Reshaping a nanobody against haloacid dehalogenase

The target is haloacid dehalogenase, or possibly one domain of it. The site spans helices and loops, mixing acidic and basic side chains with hydrophobic patches.

Target sequence: MEYDVLMADGEAAANAGKPITDVIFDFGNVLIYWDPVAVMTPRYSDELVEQFLDNDISGFYDVNDELDYGMSNDDGVALMRERYGDQWADMMRYYLDNFVDSLTGVVPGARVLINDLKAAGVHVWGLSNWQKDLFPIALDNFDILRSLNDRVVSGYVSLRKPNKDIYEFALQQFGIDASGAVFVDDKAMNIVGANNAGIRGVRFKDSRALRALLIDAGVKIPAVRRA

Starting nanobody (VHH), the binder: QVQLQESGGGLVQAGGSLKLSCTASGLTSRIRGMGWFRQIARKKREFVASITGLSGRTNYLDSVKGRFIISRDDAKNTLYLQMNSLKPEDTAVYYCAAIHNLFSLRDADDYNYWGQGTQVTVSS

All structures and outcomes here are computed predictions, not experimental measurements. Residues are numbered sequentially along each chain, not by an antibody scheme.

Initially, the binder's CDR1 loop lies near target Y33 and D35, CDR2 gathers around target E50, and CDR3 reaches target W34, Y61 and R203. Each variant is built on, and compared with, the best design so far, called the template.

After S55T and L102M, the binder is predicted to bind tighter. In CDR2, T55 keeps serine's hydrogen bonds to target E50 and, with an extra methyl group, packs against target D46, E47 and E50. In CDR3, L102 rested on target E50 and L53, whereas M102 only grazes target Y61, and binder N101 loses its hydrogen bonds. The threonine's packing is a plausible source of the gain, but neither substitution is tried alone. Both enter the template.

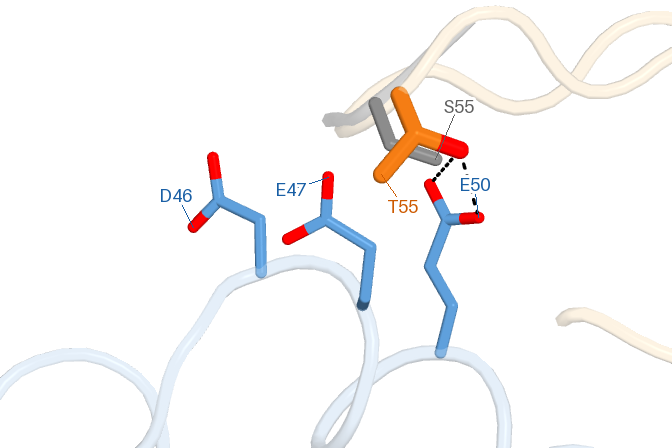
S55T beside target D46, E47 and E50, with the old side chain gray, the new one orange and target residues blue. Each close-up shows one of several predicted models, with close polar atoms joined by dashes; the text counts only contacts that most of the models share.

The predicted effect of D109W on binding is negative. This CDR3 aspartate only brushes target A188 and R203, while tryptophan packs against target A188, M189 and V192 and makes a backbone hydrogen bond to R203. Binder N101 regains its hydrogen bonds, but binder R30 trades its bond to target T104 for one to Y33, and binder D110 loses a salt bridge to target K187. Those losses may outweigh the added packing, and D109 stays.

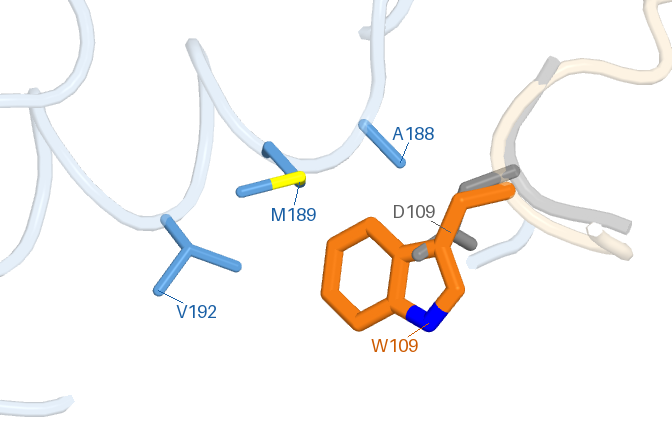
D109W beside target A188, M189 and V192.

With T55R in place, predicted binding falls sharply. Arginine might seem a natural partner for target D46, E47 and E50, yet the variant cannot be placed reliably on the target. Perhaps the spot where threonine packs and hydrogen-bonds has no room for a long side chain.

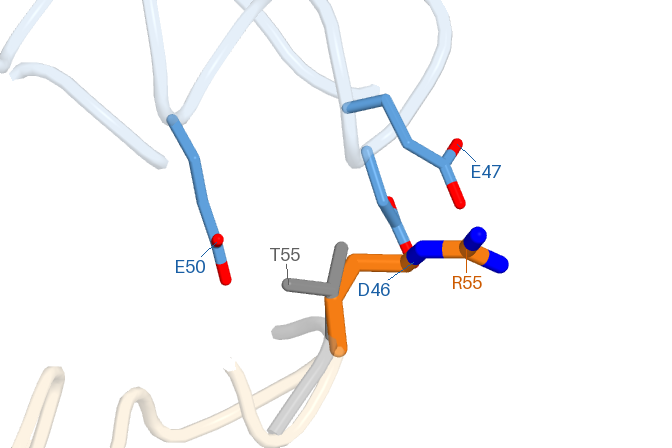
T55R, superimposed on the template's pose, with target D46, E47 and E50.

Should R30Y and H100N be made, recognition of the target is expected to deteriorate greatly. In the template, R30 of CDR1 lies against target Y33 and hydrogen-bonds to target T104, while H100 of CDR3 packs and hydrogen-bonds with target N29. The variant has no dependable bound arrangement, so its contacts cannot show which substitution does the harm.

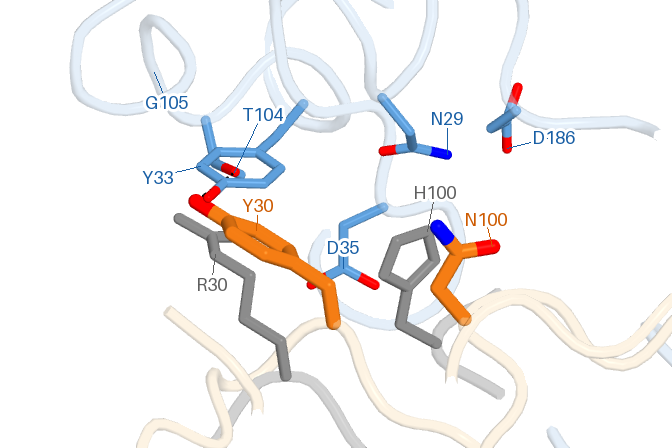
R30Y and H100N with target N29, Y33, D35, T104, G105 and D186.

The pair L54W and T55H gives what is predicted to be a much worse binder. In CDR2, L54 nestles among target V37, T41, D46, V49 and E50, with binder T55 alongside. No trustworthy pose emerges with the aromatic replacements, whose rings may be too bulky for this close fit.

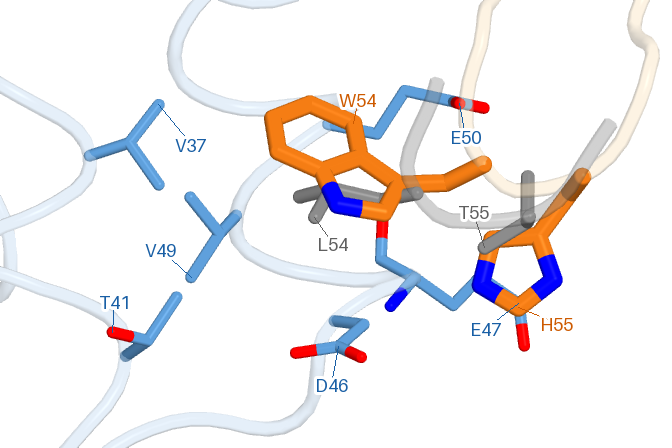
L54W and T55H with target V37, T41, D46, E47, V49 and E50.

After H100L, the binder is expected to bind tighter. This CDR3 position gives up its hydrogen bond to target N29 but still packs there, and now also meets target Y33. A hydrophobic contact with the tyrosine appears to be worth more than the polar bond. L100 joins the template.

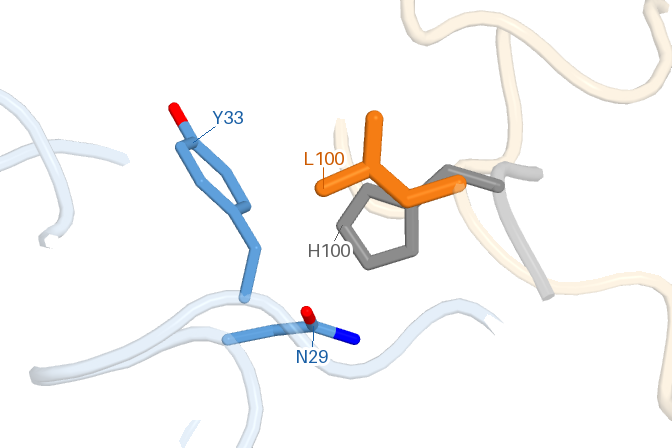
H100L beside target N29 and Y33.

The modelled effect of T52Y with L100H is strongly negative. In CDR2, tyrosine still touches target E50 but lacks threonine's hydrogen bond to it. Binder H100 recovers its bond to target N29 at the cost of leucine's packing, and the contacts of binder D109 with target A188 and binder D110 with target K187 disappear. Undoing H100L probably explains some of the drop, and the lost bond to E50 may add to it.

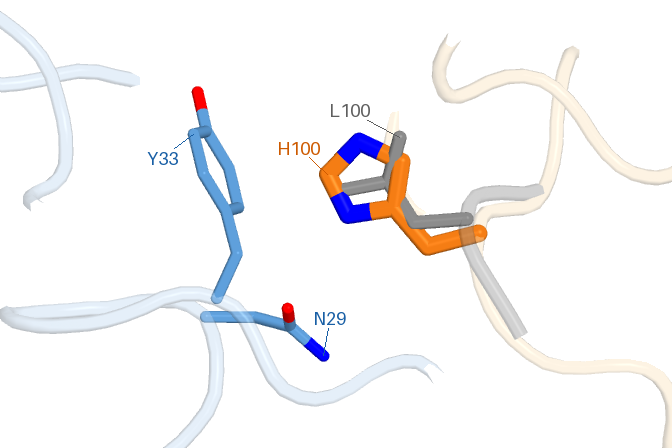
L100H beside target N29 and Y33.

With R30W in place, computed binding falls. Tryptophan preserves CDR1's packing against target Y33 but loses arginine's hydrogen bonds to the side chain and backbone of target T104. Binder D109 and D110 again lose their partners. This suggests that arginine's polar reach matters here, beyond its bulk.

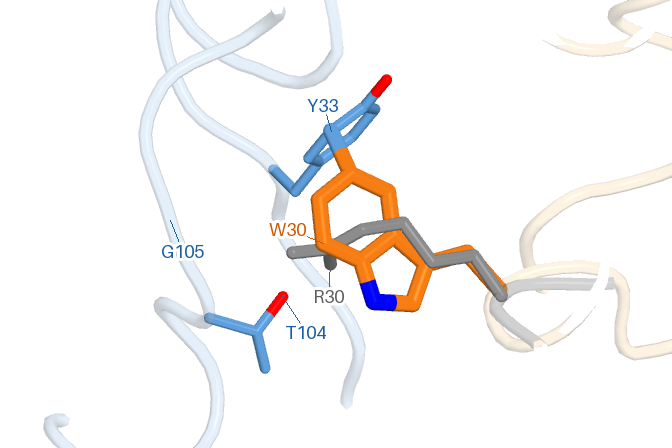
R30W beside target Y33, T104 and G105.

Should R30N and Y113Q be made, recognition is predicted to deteriorate. The shorter N30 holds neither target Y33 nor T104. In CDR3, Q113 hydrogen-bonds to the backbone of target K205, which tyrosine only skimmed, but binder L27, L100 and D109 lose packing against target P108, N29 and A188, respectively. The new bond seems too little to compensate.

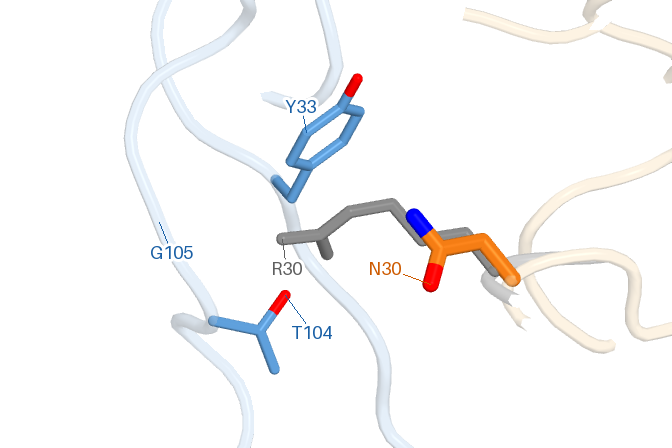
R30N beside target Y33, T104 and G105.

Combining L54G with S104Y yields a much worse binder in the prediction. Without a side chain, binder position 54 keeps only a faint touch on target D46 and E50. In CDR3, Y104 packs against target N55 and Y61, where serine had no lasting contact. Emptying leucine's niche may well cost more than the tyrosine returns, though the pair does not separate their effects.

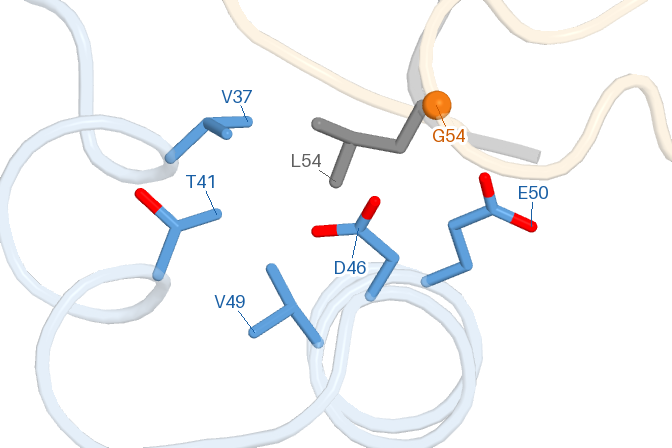
L54G with target V37, T41, D46, V49 and E50.

After L54R and T55I, the binder is predicted to bind far more loosely. Its position on the target becomes uncertain, so there are no new contacts to read. Arginine would bring a charge toward the hydrophobic target V37 and V49, and isoleucine lacks the hydroxyl that threonine offers target E50. Either could be responsible.

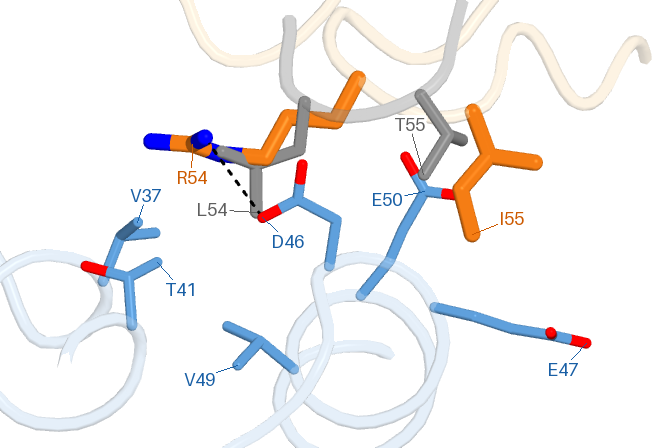
L54R and T55I with target V37, T41, D46, E47, V49 and E50.

The predicted effect of F103L with D110E is about neutral. In CDR3, L103 still packs against target Y61 but loses phenylalanine's contact with target W34 and the backbone hydrogen bond to Y61. Binder E110 preserves the salt bridge to target K187. The aromatic ring thus seems dispensable, at least in this pairing, and the template is unchanged.

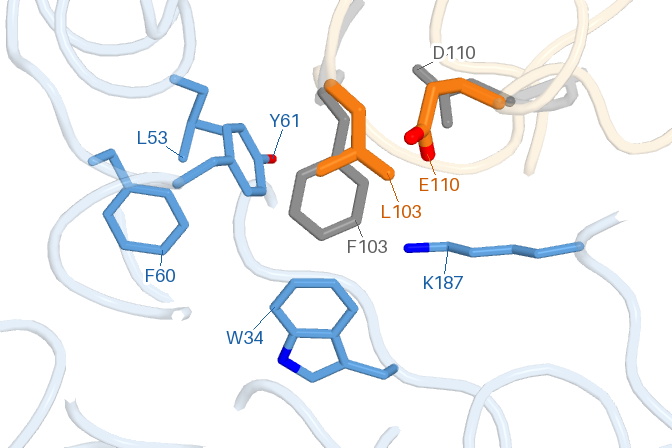
F103L and D110E with target W34, L53, F60, Y61 and K187.

With G53S and F103R in place, predicted binding rises. Binder R103 also gives up target W34 and stays against Y61, but adds a salt bridge to target D65. Arginine's long stem can lie along a ring while its tip reaches an acid, which may explain the gain. In CDR2, G53 grazed target E50 and S53 has no stable contact, while binder L54 loses its packing with target T41 and its backbone bond to E50. The substitutions are not tried separately, and both are kept.

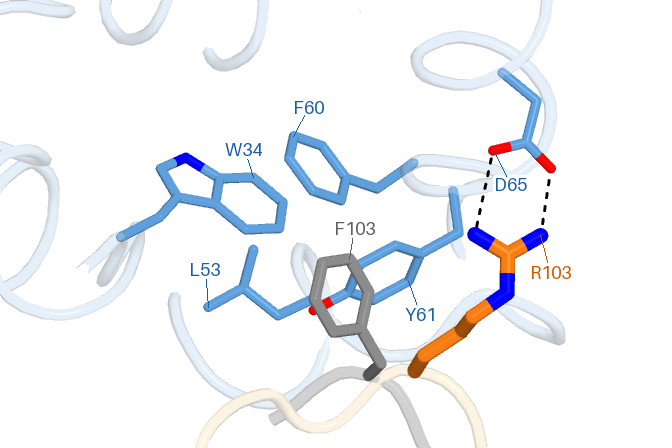
F103R with target W34, L53, F60, Y61 and D65.

Should R32E and S104N be made, recognition is expected to improve. The direct contacts do not explain why. In CDR1, E32 still packs against target V37 but replaces a salt bridge to target D35 with a nearby like charge, and binder N104, like serine, has no steady partner. The surroundings do shift: binder T28 takes over target P108 from binder L27 and hydrogen-bonds to target Y33, which binder R30 leaves, while framework Q1 moves from target D206 to R208. This resettling may be the benefit. Both substitutions are kept.

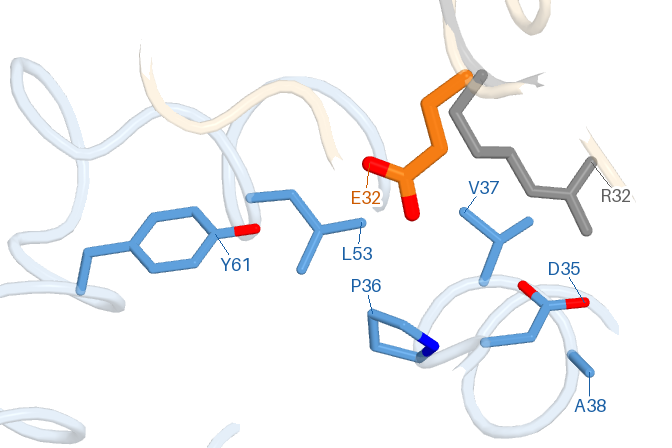
R32E with target D35, P36, V37, A38, L53 and Y61.

That variant is the best overall, carrying R32E, G53S, S55T, H100L, L102M, F103R and S104N. It is predicted to bind far better than the starting nanobody, and its interface is modelled with confidence.

Final sequence: QVQLQESGGGLVQAGGSLKLSCTASGLTSRIEGMGWFRQIARKKREFVASITSLTGRTNYLDSVKGRFIISRDDAKNTLYLQMNSLKPEDTAVYYCAAILNMRNLRDADDYNYWGQGTQVTVSS

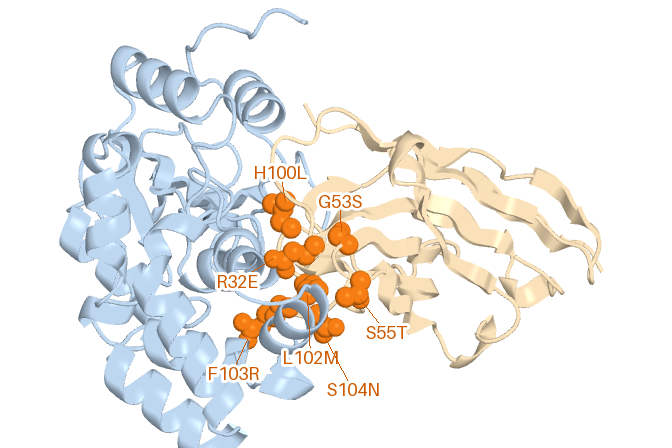
The final complex, with the target pale blue, the binder pale orange and side chains that differ from the start as orange spheres.

The predictions favor a CDR2 fitted closely around target E50: small hydrogen-bonding threonines at binder positions 52 and 55, a medium-sized hydrophobic leucine at 54 against target V37 and V49, and binder R57 paired with target E50 and D54. In CDR3, they favor leucine at 100 against target N29, a long positive side chain at 103 spanning target Y61 and D65, and an acid at 110 facing target K187. In CDR1, they favor keeping R30, which bonds to target T104 in earlier templates and to target D35 in the final design.

The models argue against bulky replacements at binder positions 52, 54 and 55, glycine at 54, and tryptophan at 30 or 109, though several of these are seen only in pairs. They also discourage choosing by charge alone: arginine at binder position 55 fares badly beside target acids, while a variant with glutamate next to target D35 comes out ahead.